A Minibinder Against an Actinomycetes FGGY Carbohydrate Kinase

The target is an FGGY family carbohydrate kinase from Actinomycetes, an enzyme of a family that transfers phosphate to sugars; the sequence used may be one domain of it. Every structure and every outcome here is computed: a model builds each interface, a score predicts binding from it, and nothing has been measured.

Target sequence: MTAAVAAVDLGATSGRVILGHVGRGTLETTTIARFENAPLRLGDGLHGDIPGLYAAALRGLRDAFRAEPAIASIGVDSWAVDYGLLRDGRLLGLPFHYRDARTERGVGSAHARVPYPELFSRNGLQFLPFTTLYQLAAEPPEVLAIADTALLVPDLIAYWLTGRARAELTNASTTGLLNARTRRWDDELAARLGVPSAT

Starting design: MSRAERLIERVAEIIARELGLKVEELENITAYLASDDPGSYAVITFRDGDNTLYAYVDGNRVWVWEVDDETDEVTEVTSQELN

Co-folded model of the target and the binder:
Amino acid sequence: MTAAVAAVDLGATSGRVILGHVGRGTLETTTIARFENAPLRLGDGLHGDIPGLYAAALRGLRDAFRAEPAIASIGVDSWAVDYGLLRDGRLLGLPFHYRDARTERGVGSAHARVPYPELFSRNGLQFLPFTTLYQLAAEPPEVLAIADTALLVPDLIAYWLTGRARAELTNASTTGLLNARTRRWDDELAARLGVPSAT
Amino acid sequence: MSRAERLIERVAEIIARELGLKVEELENITAYLASDDPGSYAVITFRDGDNTLYAYVDGNRVWVWEVDDETDEVTEVTSQELN
Repeated sequence: MTAAVAAVDLGATSGRVILGHVGRGTLETTTIARFENAPLRLGDGLHGDIPGLYAAALRGLRDAFRAEPAIASIGVDSWAVDYGLLRDGRLLGLPFHYRDARTERGVGSAHARVPYPELFSRNGLQFLPFTTLYQLAAEPPEVLAIADTALLVPDLIAYWLTGRARAELTNASTTGLLNARTRRWDDELAARLGVPSAT
Repeated sequence: MSRAERLIERVAEIIARELGLKVEELENITAYLASDDPGSYAVITFRDGDNTLYAYVDGNRVWVWEVDDETDEVTEVTSQELN
């Protein structure tokens, strides 16, 4: 007796859909689909092709359900730190890719407001310029004022699949906005950085 | 924490210990709990970098495998009591 689960794995350069059958002492996996993940250079910077990745993942999931109608759950994972901003469930532009040059401005802006030693004391993260908090610090204030939600890429994909928006705790820890001690969103830190609170 | 969240965390702790990882390095991808009664099972998956981890929980026992995402090679990580 086995249970079936599907996983969408969106890596930095490629994605895939995997079907797993698992039971007492047994595991069998099948890679249903593989596809490329290539960032898009647009007029305002480097972006993830998140809608394209979603479409590819959806095709793979349909194939997985065709192969195994009894799939009990679906999970989505992606590269970390990148996110989409939403207002009333609508995406406010194509998510930026973590390699985009805007992160330099974000680092400067964030550290002018909260020194790095204090950031580390709150979030426990070694400095990486592409961390979500620095990307948010590079967002225009008028965009942040409109946005009501930020979803990391895997949560954005999951939202489109299910209609429910939520952040996974492990992904949240990569943003720099989760307090390492309490394991809750650090709303005070977000306010000091001029970025929206999580929800 | 919910019963599901406690189970996920306990399984993550077991995996992290067995692989010499921090729990924070494991991302929970799926969690399916068939039922809350004692005869039920759970399937929990995690991601660790380029590998996918599958955990099957039935009663007080857990089995864990690691699947290499590039080669699809399956390796048993552990089979032990949950608590």

How does the 83-residue starting design sit? It meets the target mostly through its strands. Binder Tyr41, Val43, Tyr54 and Trp65 cover a greasy patch that includes the target's Val5, Val22 and Leu27. Tyr32 rests on target Ala72 and Ser73, and Trp63 lies against Arg24 and Gly25. Charges frame this patch: binder Asp58, Asp69 and Asp72 pair with target arginines 24, 16 and 34, with Asp72 also reaching Arg16, while binder Arg47 pairs with target Asp9 and Asp77.

1. What happens in round one, with histidine in place of Val43 and serine in place of Asp69? Val43 sits on strand 2 against the target's Val5 and Val22. Asp69, in a loop, forms a salt bridge with target Arg16 and also hydrogen-bonds to it through its backbone. Result: the pair is far inferior by the predicted score, and the current lead stays. The model no longer finds a dependable placement, so there are no new contacts to read. A likely reason is that a more polar side chain meets the valines while a charge facing Arg16 disappears; the two effects cannot be separated.

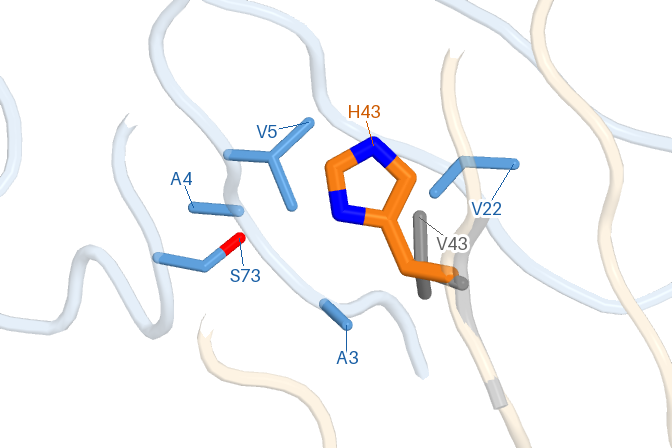
Histidine in place of Val43, laid onto the earlier design's pose, with the old side chain gray, the new one orange and target residues such as Val5 and Val22 blue. Here and below, any dashes link polar atoms that lie close in one sampled model; only those that persist from model to model count as bonds in the text.

2. Does round two do better with serine in place of Glu24, serine in place of Trp63 and glutamate in place of Asp69? Glu24 only grazes target Arg183, Trp63 covers Arg24 and Gly25, and Asp69 holds Arg16 as before. Result: predicted affinity falls sharply, and the lead is kept. Again the interface cannot be placed with confidence. Glutamate keeps the negative charge, so the loss of the large Trp63 ring is a plausible cause, though not an isolated one.

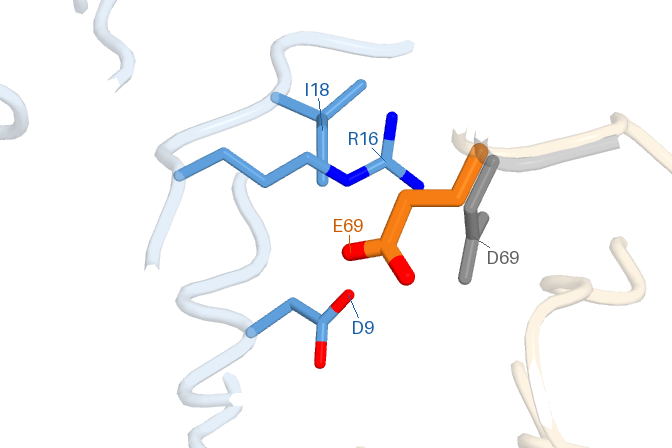
Glutamate in place of Asp69, laid onto the earlier design's pose, with target Asp9, Arg16 and Ile18.

3. Can round three trim three contacts, with glutamine in place of Asn28, asparagine in place of Tyr32 and threonine in place of Val74? Asn28 has a marginal touch on target Glu168 and Thr170, Tyr32 rests on Ala72 and Ser73, and Val74 on Leu27. Result: this version is expected to be a weaker binder, and the lead stands. Gln28 finds no lasting partner, Asn32 keeps only Ala72, and Thr74 just brushes Leu27. The smaller or more polar replacements at 32 and 74 probably cover the target less well.

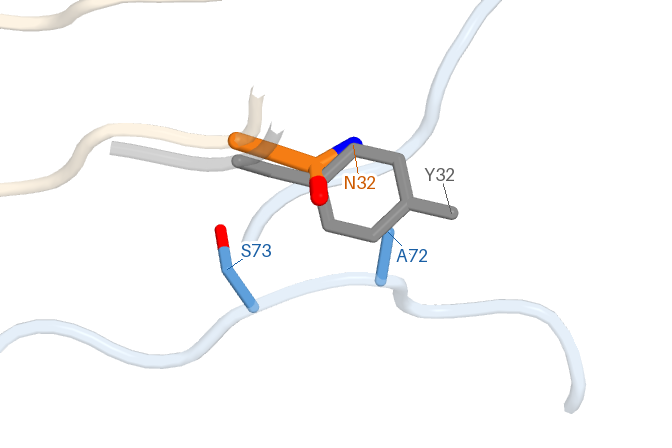
Asparagine in place of Tyr32, near target Ala72 and Ser73.

4. What if round four puts glutamate in place of Trp63 and serine in place of Asp72? Trp63 covers the target's Arg24 and Gly25; Asp72, on strand 5, forms salt bridges with Arg16 and Arg34. Result: it scores far below the lead, which does not change, and the predicted pose is lost. One edit removes an aromatic ring and the other a negative charge facing two arginines, so either may be responsible.

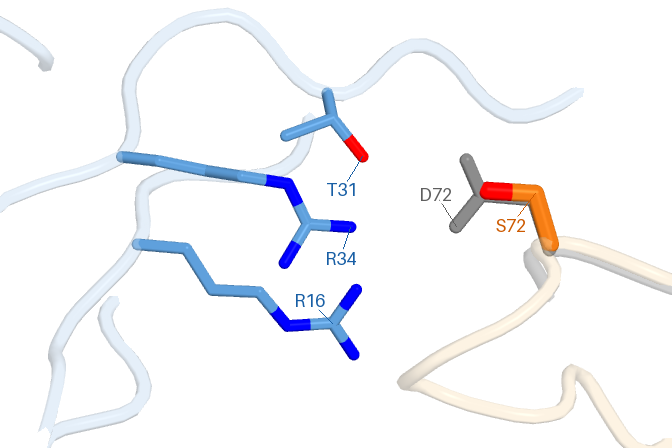
Serine in place of Asp72, laid onto the earlier design's pose, with target Arg16, Thr31 and Arg34.

5. How does round five fare with alanine in place of Tyr32 and glutamine in place of Asp69? Tyr32 rests on target Ala72 and Ser73, and Asp69 has its salt bridge and backbone hydrogen bond to Arg16. Result: predicted affinity falls, and the edits are dropped. Ala32 makes only faint contact with Val5, Ala72 and Ser73. Gln69 still touches Arg16 and keeps the backbone hydrogen bond, but being neutral it cannot form the salt bridge. The small alanine probably also costs contact.

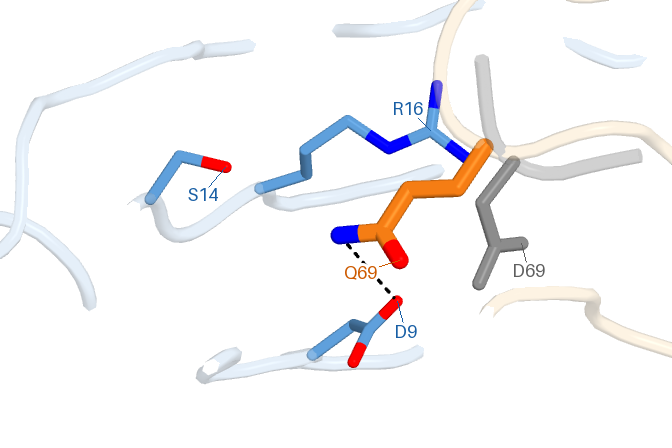
Glutamine in place of Asp69, with target Asp9, Ser14 and Arg16.

6. Is there room for bulk in round six, with tyrosine in place of Ile29, phenylalanine in place of Thr30 and methionine in place of Tyr54? Ile29 touches target Gly75 and Asp77, Thr30 touches Ile74 and Gly75, and Tyr54 touches Val5, Leu27 and Thr29. Result: the score is essentially level, so the lead remains. Tyr29 has no steady partner, Phe30 keeps Gly75, and Met54 keeps Leu27. Binder Asp72 gains a hydrogen bond to target Thr31, which may offset some of the lost contact.

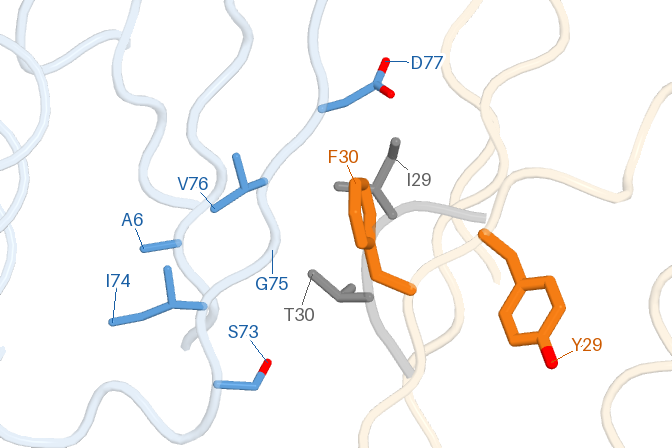
Phenylalanine in place of Thr30 and tyrosine in place of Ile29, around target Ile74, Gly75 and Asp77.

7. What does round seven show with isoleucine in place of Thr52 and phenylalanine in place of Tyr54? Both sit on strand 3; Thr52 merely skims target Arg16, while Tyr54 covers Val5, Leu27 and Thr29. Result: the pair is superior by the predicted score, and both edits are carried forward. Ile52 now rests against Asp9, and Phe54 keeps Val5 and Leu27. Losing a polar hydroxyl beside greasy residues may help at 54, but the whole pose shifts, so the gain cannot be assigned to one edit.

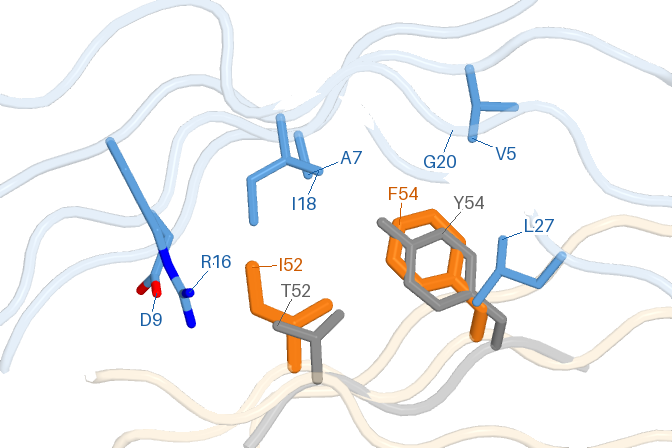
Phenylalanine in place of Tyr54 and isoleucine in place of Thr52, with target Val5, Asp9 and Leu27.

8. Does round eight change much with tyrosine in place of Glu27 and proline in place of Asp69? Glu27 lies near the target's Asp77, a like charge. Asp69 has its salt bridge to Arg16 and backbone hydrogen bonds to Arg16 and Arg34. Result: predicted affinity barely moves, and the lead is retained. Tyr27 makes slight contact with Asp77 and Thr174. Pro69 still touches Arg16 and keeps the backbone hydrogen bond to Arg34, but loses the salt bridge. Relief of the like-charge pair at 27 may balance that loss.

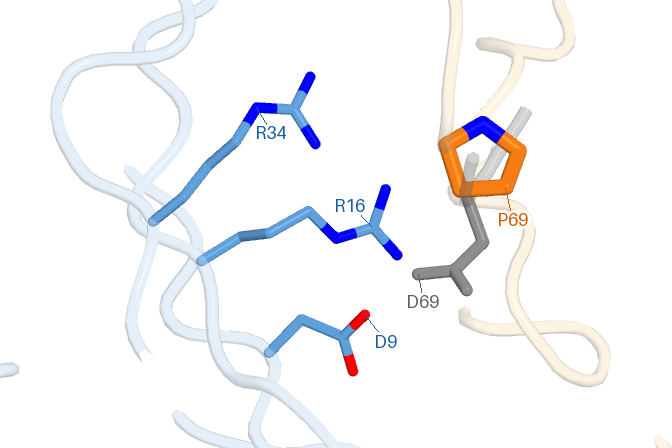
Proline in place of Asp69, with target Asp9, Arg16 and Arg34.

9. Can round nine alter two aromatics, with lysine in place of Tyr32 and phenylalanine in place of Trp65? Tyr32 rests on target Ala72 and Ser73; Trp65 spans Val22, Gly25, Thr26 and Leu27. Result: it scores below the lead, which holds. Phe65 keeps all four of its partners, whereas Lys32 keeps only Ser73. That points toward the loss of the aromatic ring at 32, without proving it.

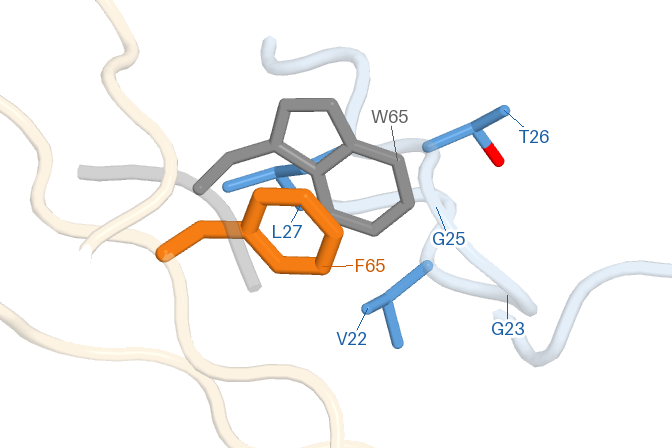
Phenylalanine in place of Trp65, with target Val22, Gly25, Thr26 and Leu27.

10. What follows in round ten from glycine in place of Ile29, alanine in place of Tyr56 and phenylalanine in place of Trp65? Ile29 touches the target's Gly75 and Asp77, Tyr56 touches Val22, Gly23 and Arg24, and Trp65 has the four partners just described. Result: this version is expected to be a stronger binder and becomes the current lead with all three edits. The edited positions themselves touch less: Gly29 skims Thr170, Ala56 skims Val22 and Gly23, and Phe65 drops Val22. Nearby, Asn28 reaches Asp77 and hydrogen-bonds to Asn171, and Tyr32 reaches Ala7. The smaller side chains may let these neighbors settle better.

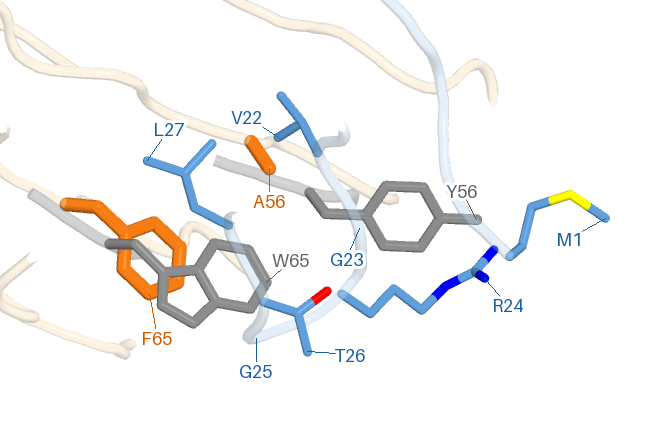
Phenylalanine in place of Trp65 and alanine in place of Tyr56, with target Val22, Arg24 and Leu27.

11. How much does a hydroxyl matter in round eleven, with proline in place of Glu24 and phenylalanine in place of Tyr32? Glu24 now touches target Leu125, and Tyr32 covers Val5, Ala7, Ser73, Ile74 and Gly75. Result: predicted affinity drops by a wide margin, and neither edit is kept. Pro24 still touches Leu125, while Phe32 keeps Val5, Ser73 and Gly75. Hydrogen bonds from binder Asn28 to Ser78, Thr30 to Asp77 and Asp68 to Arg16 vanish. Those losses fit the decline, but the contacts do not show which edit causes them.

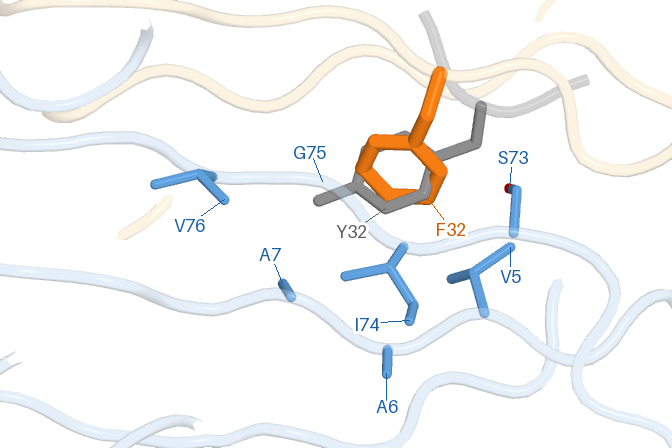
Phenylalanine in place of Tyr32, with target Val5, Ser73, Ile74 and Gly75.

12. Will round twelve tolerate aspartate in place of Asn28 and alanine in place of Leu33? Asn28 touches target Asp77 and Asn171 and hydrogen-bonds to Asn171 and to the backbone of Ser78; Leu33 lightly meets Ala72 and Ser73. Result: it is far inferior by the predicted score, and the lead stays. Asp28 moves to Ser78 and Ala80, losing its hydrogen bonds, and Ala33 has only faint contacts. A negative charge is probably unwelcome near Asp77, though the smaller residue at 33 may contribute.

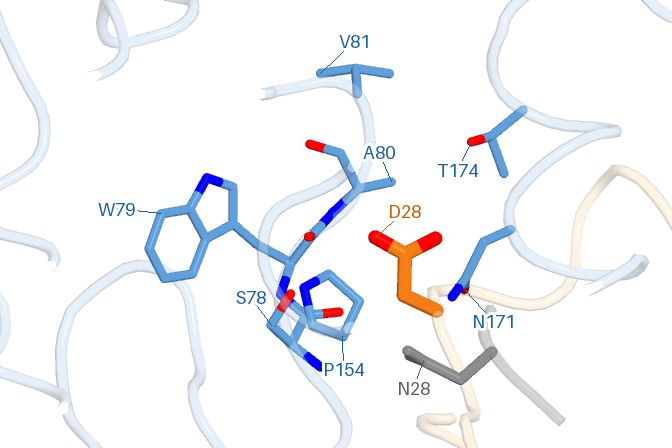
Aspartate in place of Asn28, with target Ser78, Ala80 and Asn171.

13. What comes of round thirteen, with phenylalanine in place of Glu27 and glutamine in place of Ile52? Glu27 rests on target Ala80, and Ile52 on Asp9. Result: the pair scores far below the lead, which is unchanged. No trustworthy placement emerges, so the contacts cannot explain the drop. Exchanging greasy Ile52 for a polar side chain may matter, but Phe27 is an equal suspect.

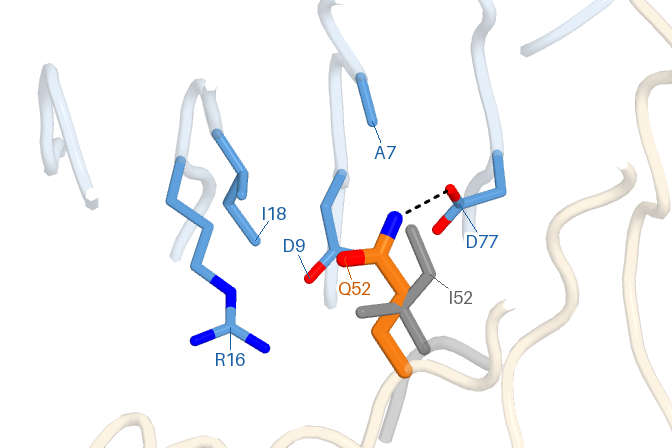
Glutamine in place of Ile52, with target Asp9, Arg16 and Ile18.

14. What if round fourteen strips three rings at once, with glycine in place of Tyr32, threonine in place of Trp63 and glutamate in place of Phe65? Tyr32 covers target Val5, Ala7, Ser73, Ile74 and Gly75; Trp63 covers Arg24 and Gly25; Phe65 covers Gly25, Thr26 and Leu27. Result: predicted affinity collapses, and the lead survives. The model cannot settle the complex. Losing so much aromatic surface is the likely reason, with no way to rank the three.

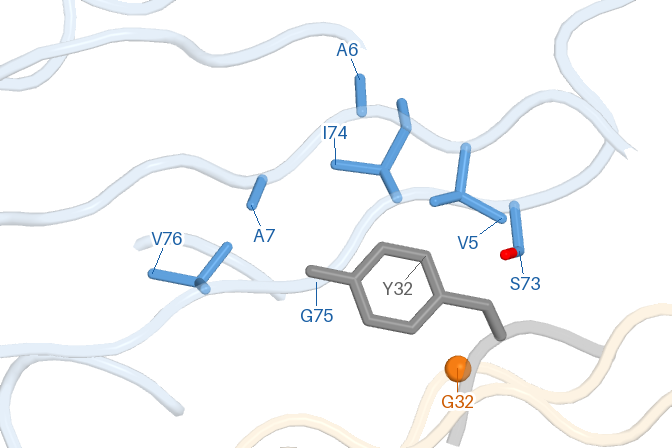
Glycine in place of Tyr32, with target Val5, Ala7, Ser73 and Ile74.

15. Where does round fifteen lead, with leucine in place of Asp48 and tryptophan in place of Phe65? Asp48, on strand 2, has no steady target contact; Phe65 touches the target's Gly25, Thr26 and Leu27. Result: it is superior by the predicted score, and both edits join the current lead. Leu48 still touches nothing lasting, and Trp65 has the same three partners as Phe65. The contact pattern therefore does not explain the gain, though the larger tryptophan ring may cover its partners more fully.

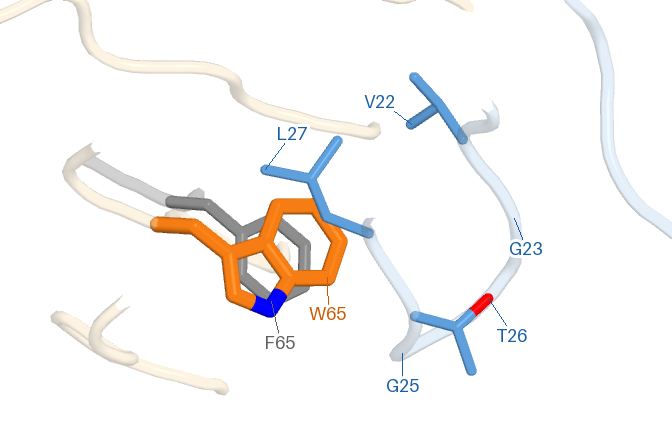
Tryptophan in place of Phe65, with target Gly25, Thr26 and Leu27.

16. Does round sixteen gain from isoleucine in place of Thr30 and tryptophan in place of Phe54? Thr30 touches target Gly75 and hydrogen-bonds to Asp77 and to the backbone of Val76; Phe54 touches Val22 and Leu27. Result: the predicted score is nearly unchanged, so the lead stays put. Ile30 touches Gly75, Val76 and Asp77 but cannot hydrogen-bond through its side chain. Trp54 reaches Val5, Ala7, Gly20, Val22, Leu27 and Thr29. Wider greasy contact may offset the lost hydrogen bonds.

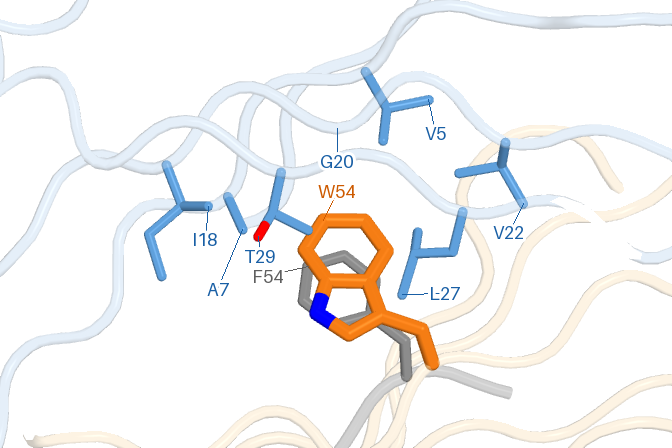
Tryptophan in place of Phe54, with target Val5, Val22, Leu27 and Thr29.

Which design is best overall? It is the lead set in round fifteen, predicted to be a far stronger binder than the starting design. It differs from the start by Gly29, Leu48, Ile52, Phe54 and Ala56; Trp65 is back to its original identity.

Best design: MSRAERLIERVAEIIARELGLKVEELENGTAYLASDDPGSYAVITFRLGDNILFAAVDGNRVWVWEVDDETDEVTEVTSQELN

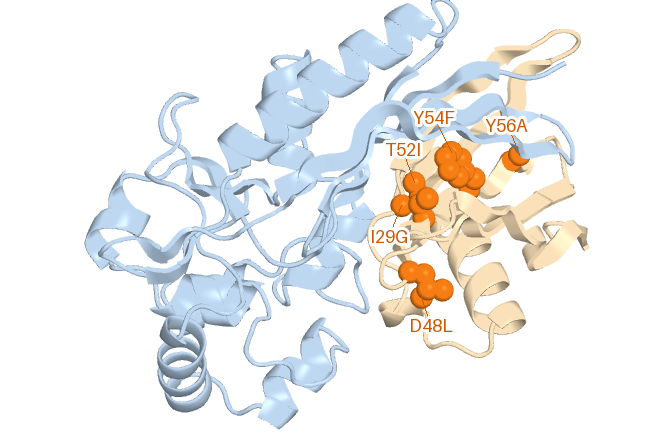
The whole final complex, with the target pale blue, the binder pale orange and the side chains that differ from the start shown as orange spheres.

What does this target want from a binder? The predictions favor aromatic side chains over its greasy strands. Tyrosine at 32 is the clearest case: asparagine, alanine, lysine, phenylalanine and glycine all accompany a decline, though never alone. Tryptophan at 63 looks similarly important, since serine, glutamate and threonine each appear in a failed combination. At 65, tryptophan is in the best design and phenylalanine is workable, while glutamate appears only in a failure. Position 54 accepts phenylalanine, with methionine and tryptophan roughly level in their combinations, and 52 seems to suit isoleucine better than glutamine.

Around that patch, the target's arginines suit acidic partners, as at binder Asp58 and Asp72. Asp69 is less certain: serine, glutamate and glutamine go with losses, yet proline holds level. Asparagine at 28 is favored for its hydrogen bonds, and both glutamine and aspartate there come with declines. Small residues at 29 and 56 belong to a successful combination, but their separate effects are unknown.

The predictions advise against removing the rings at 32 and 63, placing a negative charge at 28 near target Asp77, or putting a charged side chain at 65. Because every round combines edits, these remain leanings to test one change at a time.